# A minibinder against CheW, substitution by substitution

The starting design was a 64-residue minibinder directed at the chemotaxis protein CheW from Hyphomicrobiales.

Target sequence: MNASGHIAASGQEAADIIAFQLGEEAFCVRTTRVREIRGWIPCMPLPKSPPDVMGVINLRGAVIPIVDLSLRLGLSQTQANERSAIIVTETADKVVGLLVDRVTDMLNISLRDIQPVPAAGGAMARACAEGILTVGDGMICFLDLDAIFAGDGASWAA

Starting design: SGYYQVIVFFKPKVVKAFIQEAGKNLAKLIVPHTPEDVRKLYEEARRILKDMGVKEYEFVDIRN

Predicted structure:
Amino acid sequence: MNASGHIAASGQEAADIIAFQLGEEAFCVRTTRVREIRGWIPCMPLPKSPPDVMGVINLRGAVIPIVDLSLRLGLSQTQANERSAIIVTETADKVVGLLVDRVTDMLNISLRDIQPVPAAGGAMARACAEGILTVGDGMICFLDLDAIFAGDGASWAA
Amino acid sequence: SGYYQVIVFFKPKVVKAFIQEAGKNLAKLIVPHTPEDVRKLYEEARRILKDMGVKEYEFVDIRN
């Protein structure tokens, strides 16, 4: 029984997502995890930060760490430019800005359309993703932000 | 709290938008428009936000 989902339409489970790209690959997160989207702005670097933590920005008085999501996922380092964006997200523990190559779309999708990550996709993909969506001719990896940031150093060290 | 964004996606044949309250569930999807009718999309968004009593918001235009 999903008490928090009790408000949703009975028998129909849908989600609103924000789609974005890291290189040539498409990803998405739930809008309920998104606080705000903005164009990329340079970060203030932090001493001794991990390579994927670019620094912080000031958003209306709040200090928000910015993570290169491509690097976090084991992909190539992002080369930020005027098309790059920061997706400010809320995870279980913290608010984090995700640097992405570009935000592409917002979609309403059926949760029934999410397919499991194939076994051939590897342990990291299955650890970081809720599943795979097919939209038109392409596929979008549905990210699990809590999983991605729950392993933020501690899980891998153990 | 109470800060809203209207995120506007400009695609070649369609413009669509999404009203988002920071840190909260989606407030409202806006019916897609053609690029020629984008002014109507902005007017609809402003009307919805006014009806909701929202005073602080911004448009974020996504162009690819």
């Amino acid at each position: 029984m999903n008490a928090s989902g009790h408000i949703a339409a009975s028998g129909q489970e849908a989600a609103d997502i924000i789609a974005f790209q890291l290189g040539e690959e498409a990803f998405c997160v739930r809008t309920t995890r998104v606080r705000e989207i903005r164009g990329w702005i340079p970060c203030m670097p932090l001493p001794k930060s991990p390579p994927d933590v670019m620094g912080v920005i000031n958003l209306r008085g709040a200090v928000i760490p910015i993570v290169d999501l491509s690097l976090r996922l084991g992909l190539s380092q992002t080369q930020a430019n005027e098309r790059s964006a920061i997706i400010v997200t809320e995870t279980a523990d913290k608010v984090v800005g995700l640097l992405v190559d570009r935000v592409t779309d917002m979609l309403n999708i059926s949760l029934r359309d999410i397919q499991p990550v194939p076994a051939a996709g590897g342990a990291m993909a299955r650890a970081c993703a809720e599943g795979i969506l097919t939209v038109g001719d392409g596929m979008i990896c549905f990210l699990d932000l809590d999983a991605i940031f729950a392993g933020d150093g501690a899980s891998w060290a153990a | 709290s109470g800060y809203y964004q209207v995120i506007v996606f400009f695609k070649p044949k369609v413009v669509k938008a999404f009203i988002q309250e920071a840190g909260k569930n989606l407030a409202k999807l806006i019916v897609p428009h053609t690029p020629e009718d984008v002014r109507k999309l902005y007017e609809e968004a402003r009307r919805i936000l006014k009806d909701m009593g929202v005073k602080e918001y911004e448009f974020v235009d996504i162009r690819n």

All structures and outcomes here were computed, not measured, so any effect on binding is a prediction.

The binder sat with its strands against a largely β-stranded surface of CheW. Its Phe9 lay along the target strand from Val103 to Met106, with Phe18 also on Met106 and Ile62 on Val103. Binder Lys11 and Lys16 formed salt bridges with target Asp105.

On a second target strand, binder Gln5 rested on Glu36 and hydrogen-bonded to the Ile37 backbone, while Ile7 packed against Ile37. Farther out, binder Tyr3 met target Arg60, and binder Leu26 met target Asp16. Each trial was compared with its parent, the best design up to that point.

## Trial 1: Q5M and V60P

Q5M with V60P ranked far worse than the parent, and no reliable complex was predicted. Methionine cannot reproduce the side-chain hydrogen bond from binder Gln5 to the target's Ile37 backbone. Binder Val60 had only grazed Ile37, but proline there removes a backbone NH from the fourth strand and may have disturbed the sheet. Either substitution could have been responsible.

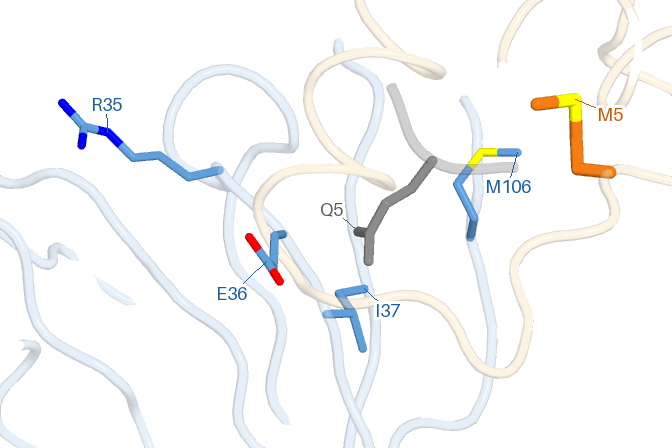
Q5M laid onto the parent's pose near target Glu36 and Ile37, with the old side chain gray, the new one orange and target residues blue. Throughout, dashed lines are the polar contacts of just the one model drawn; a bond that most other predictions lack is treated as absent in the text.

## Trial 2: G23Y and E58N

The variant carrying G23Y and E58N ranked far worse and had no dependable pose. Binder Gly23 sat in a loop skimming target Val34 and Arg35, where tyrosine may have been too bulky or too restrictive for the turn. Asparagine removed the negative charge of binder Glu58 near target Glu36, but any benefit was hidden in the pair.

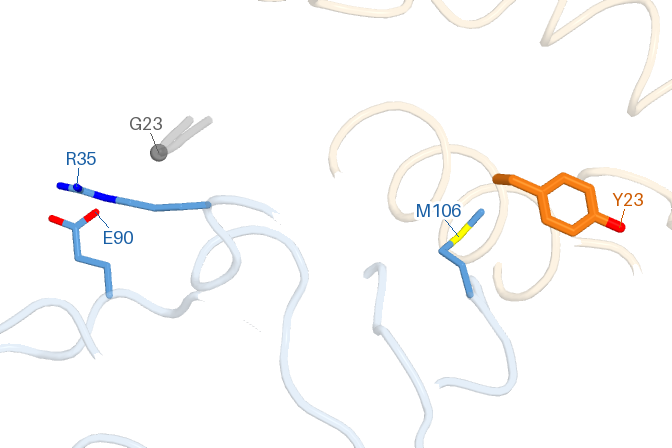
G23Y placed on the parent's pose, with target Arg35, Glu90 and Met106.

## Trial 3: F9P and F18I

Combining F9P and F18I gave a design that ranked far worse, with its placement on CheW uncertain. Both binder rings had packed on target Met106, and Phe9 also covered Val103 through Asp105. The smaller replacements probably left this patch poorly covered, and proline may also have disrupted the first strand.

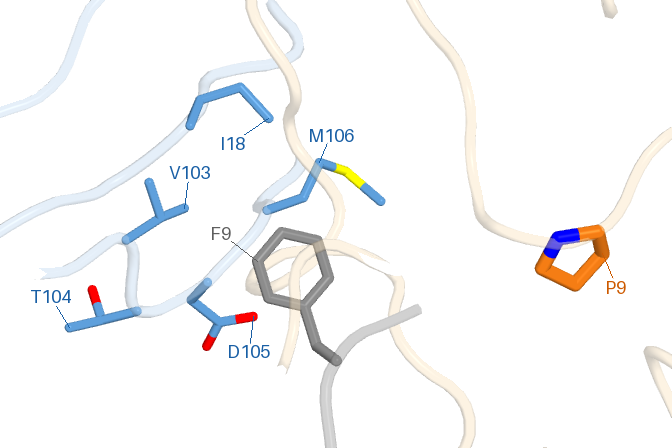
F9P overlaid on the parent's pose beside target Ile18 and Val103 through Met106.

## Trial 4: L26M

L26M ranked better and became the parent. Leu26, on the binder's third strand, had packed against target Asp16, whereas Met26 made no persistent contact with CheW. The contacts do not explain the gain, though moving a branched hydrophobic group off a carboxylate might have helped.

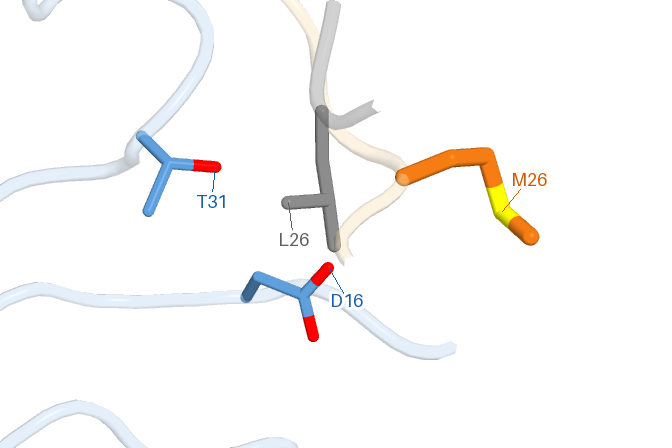
L26M with target Asp16 and Thr31.

## Trial 5: K24L

With K24L the design ranked far worse, and its pose became unreliable. Lys24, on the binder's third strand, had no lasting target contact, so no lost interaction accounts for this. Exchanging a charged side chain for a hydrophobic one may have affected the binder's own structure.

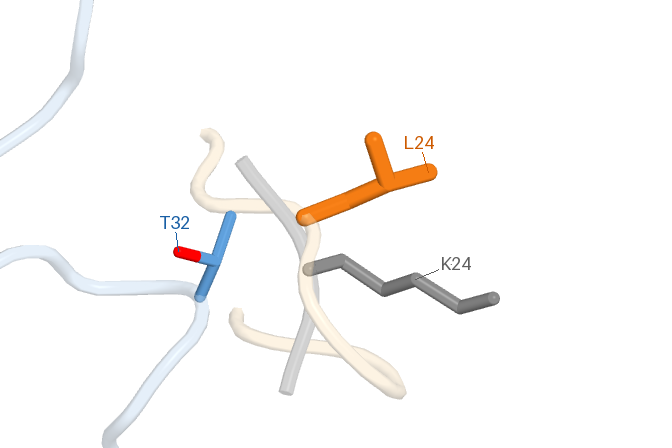
K24L set on the parent's pose near target Thr32.

## Trial 6: N25L

N25L ranked far worse, leaving no convincing complex. Asn25, also on the binder's third strand, had only brushed target Asp16 and Thr31. Leucine's branched, nonpolar end may have fitted that polar edge badly, although such light contacts offer little evidence.

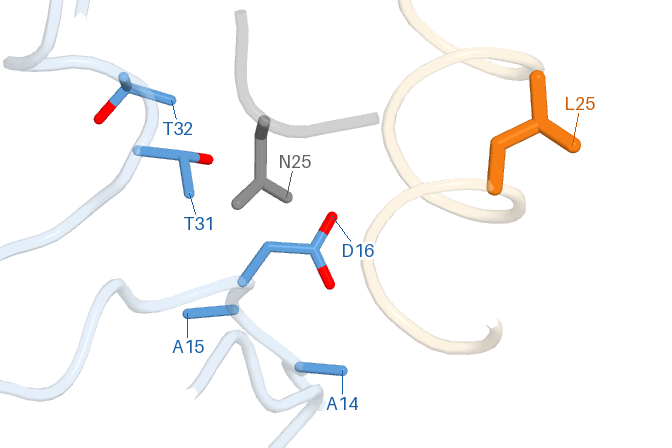
N25L modeled onto the parent's pose, with target Ala14 through Asp16, Thr31 and Thr32.

## Trial 7: Q20R and N25M

Together, Q20R and N25M ranked far better and were carried forward with Met26. In the parent, Gln20 on the binder's second strand had packed on target Met106. Arg20 kept that contact and added hydrogen bonds to the backbone of target Thr31 and Val34, a job suited to arginine's long reach and multiple donors.

Binder Met25 packed against target Asp16, which asparagine had scarcely reached. Its flexible, unbranched chain may have fitted where leucine's could not. Neither substitution was tested alone, so the gain belongs to the pair.

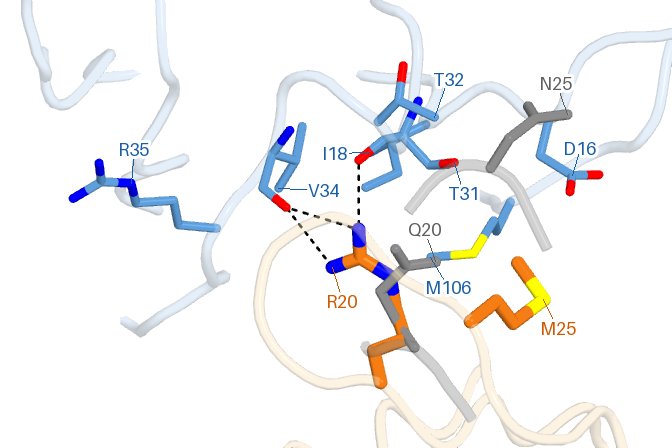
Q20R and N25M with target Asp16, Thr31, Val34, Met106 and their neighbors.

## Trial 8: Y3E and A22P

Y3E plus A22P ranked worse than the new parent. Binder Glu3 kept tyrosine's packing on target Arg60 and added a salt bridge, while Pro22 settled against target Arg35, which the loop's alanine had only grazed.

Elsewhere, binder Arg20 gained packing on Val34 and Asn64 bonded to the Val103 backbone. However, binder Ile7 lost its packing on Ile37, and Lys16 lost its hydrogen bond to the Met106 backbone. The new contacts did not bring a net gain.

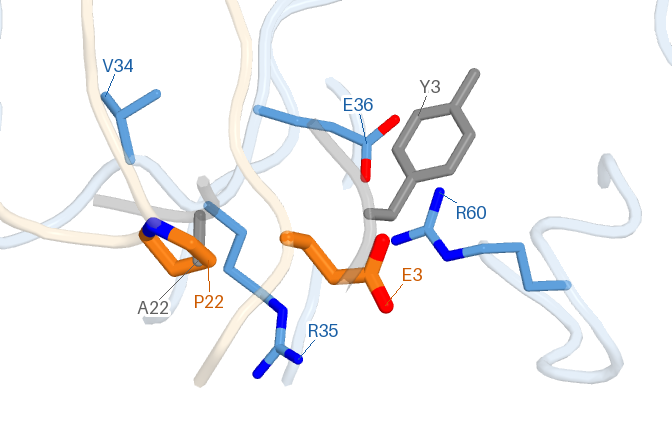
Y3E and A22P with target Val34 through Glu36 and Arg60.

## Trial 9: Y3E

On its own, Y3E ranked far worse and yielded no trustworthy pose. This isolated the cost of replacing binder Tyr3. An aromatic ring offers target Arg60 a broad surface to lie against, which an exposed salt bridge probably could not replace. The milder result in trial 8 suggested that Pro22 had cushioned the loss.

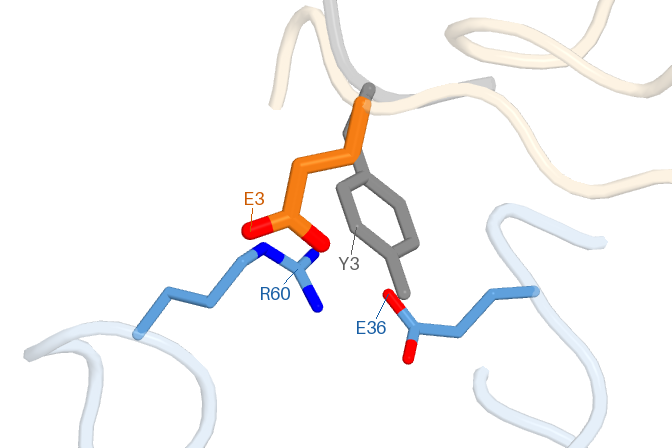
Y3E laid onto the parent's pose near target Glu36 and Arg60.

## Trial 10: Y3E and M25N

Pairing Y3E with the reversion M25N also ranked far worse, again without a settled pose. The binder gave up both the ring on target Arg60 and the methionine on target Asp16. Because Y3E alone had been so costly, this said little about Met25.

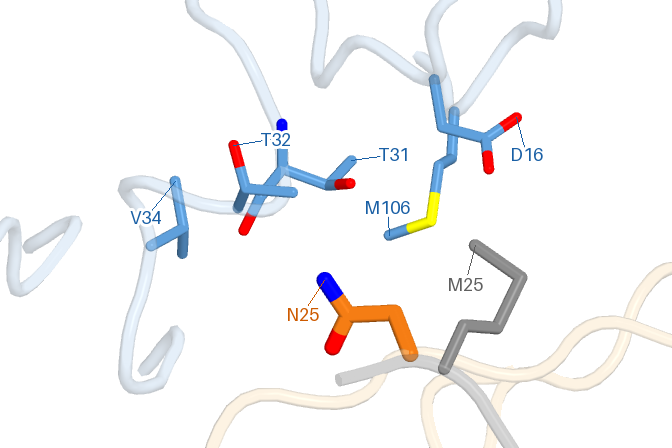
M25N overlaid on the parent's pose, with target Asp16, Thr31, Thr32, Val34 and Met106.

## Trial 11: A22P and V60I

A22P with V60I ranked about level with the parent, which was retained. Binder Pro22 again packed on target Arg35, while Ile60, like valine before it, stayed at the fringe, just reaching target Ile37 and Arg38.

Binder Tyr3 gained packing on Glu36 and Arg20 on Val34. Binder Ile7 shifted from Ile37 to Met106, and Lys16 lost its bond to the Met106 backbone. Both losses had appeared in trial 8, suggesting that proline nudged the pose, here at no net cost.

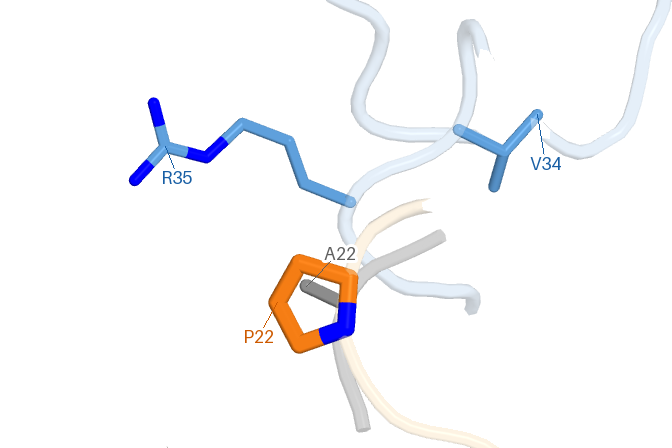
A22P beside target Val34 and Arg35.

## Trial 12: F9G and F18I

The F9G and F18I combination ranked far worse, with no credible docking. Glycine removed the binder side chain covering target Val103 through Met106, and isoleucine replaced the other ring on Met106. As in trial 3, lost aromatic packing was a likely cause, but the two positions could not be separated.

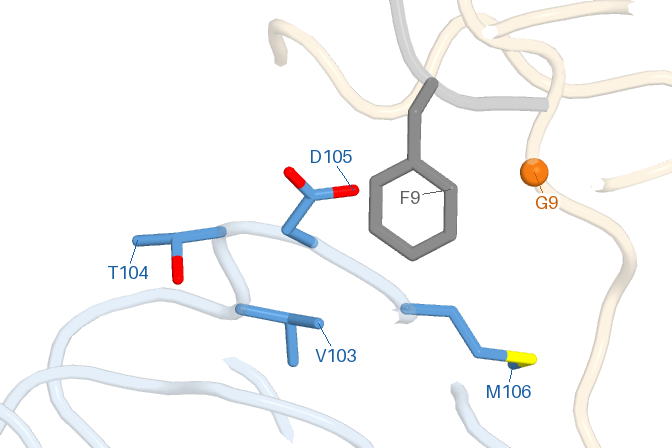
F9G placed on the parent's pose against target Val103 through Met106.

## Trial 13: I7N

The single substitution I7N ranked far worse, and the model could not place the binder reliably. Ile7, on the binder's first strand, had made a hydrophobic contact with target Ile37. Asparagine is polar and less inclined to form strands, so it probably weakened that packing, the strand beneath it, or both.

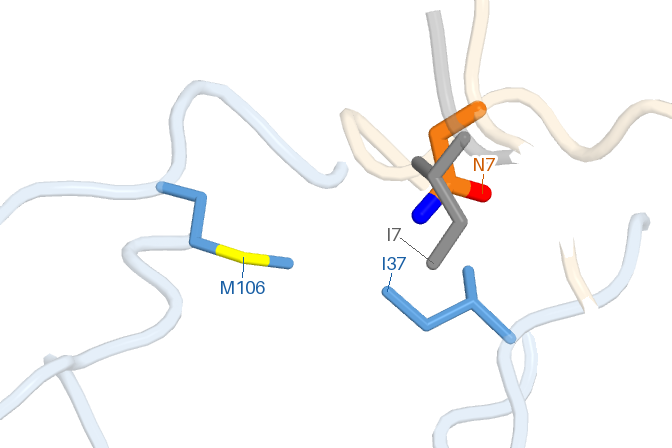
I7N set on the parent's pose near target Ile37 and Met106.

## Trial 14: F18L and E58Q

F18L alongside E58Q ranked far worse and produced no well-defined complex. Leucine kept binder position 18 hydrophobic but lacked the flat face that phenylalanine had presented to target Met106. Binder Glu58 had only skimmed target Ile37 in this parent. The ring's loss was the more plausible cause, although neither substitution was isolated.

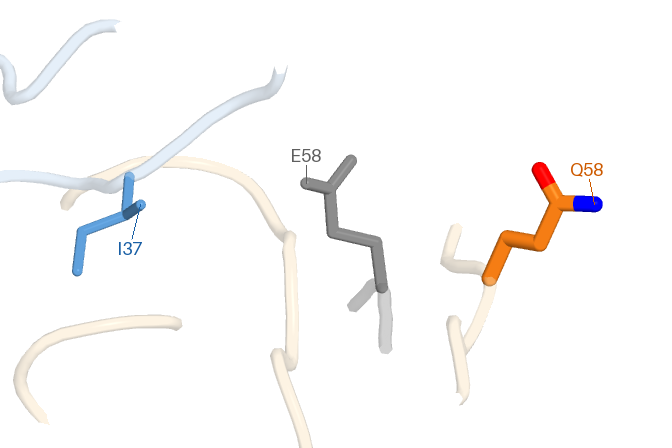
E58Q laid onto the parent's pose beside target Ile37.

## Trial 15: A22V

A22V ranked far worse, with the pose left in doubt. Binder Ala22 had only lightly touched target Val34 and Arg35. Since proline had been accommodated there, size alone was an unlikely explanation. Valine's β-branch may have suited the loop's backbone poorly.

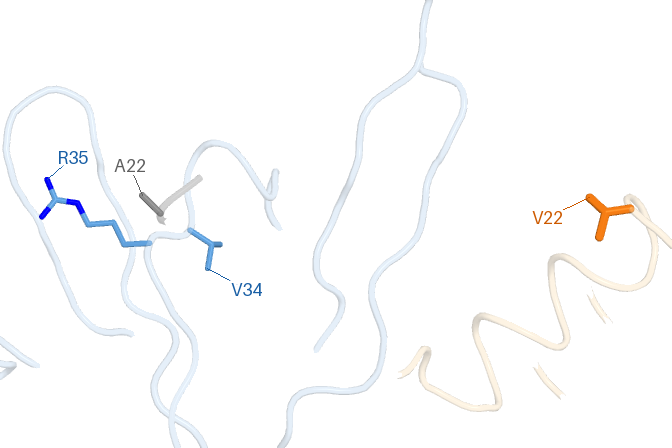
A22V overlaid on the parent's pose near target Val34 and Arg35.

## Trial 16: F9Y and N64D

F9Y combined with N64D ranked far worse, though a pose was still predicted. Binder Tyr9 packed on target Thr104 through Met106 but lost phenylalanine's contact with Val103, perhaps because the hydroxyl shifted the ring. Binder Asp64 traded asparagine's hydrogen bond to the Thr104 backbone for a salt bridge with target Arg102. Binder Arg20 also came off Met106. Either substitution could have driven the decline.

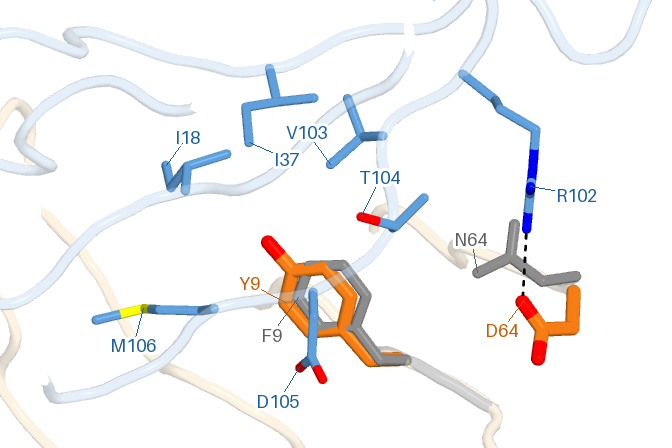
F9Y and N64D with target Ile18, Ile37 and Arg102 through Met106.

## The final design

The best design came from trial 7 and carried Q20R, N25M and L26M. It ranked far better than the start, and its interface was predicted with confidence.

Final sequence: SGYYQVIVFFKPKVVKAFIREAGKMMAKLIVPHTPEDVRKLYEEARRILKDMGVKEYEFVDIRN

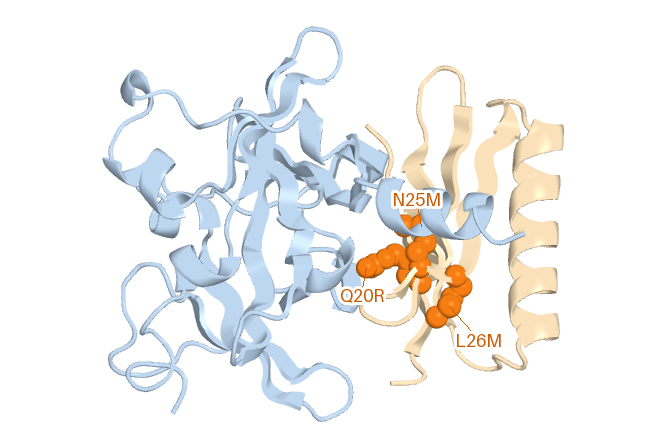
The whole final complex, with the target pale blue, the binder pale orange and side chains that differ from the start as orange spheres.

## What CheW wants from a binder

The predictions favored hydrophobic cover for the target's Val103 to Met106 strand, supplied by binder Phe9, Phe18 and Ile62, although the rings were only ever changed in paired substitutions. Single substitutions supported keeping a hydrophobic residue at binder position 7 against Ile37 and an aromatic one at position 3 against Arg60.

Around this packing, the favored design offered donors to the target backbone: Gln5 to Ile37, Lys16 to Met106, Lys11 and Asn64 to Thr104, and Arg20 to Thr31 and Val34. Both lysines also paired with target Asp105. The largest predicted gain came from binder Arg20 together with Met25 against target Asp16, after a gain from Met26.

The predictions argued against trading ring packing or backbone hydrogen bonds for peripheral salt bridges, and against placing proline in the binder's strands, though that was tried only in pairs. They also disfavored valine at binder position 22 and leucine at 24 or 25, so positions with little target contact should not be assumed free to change.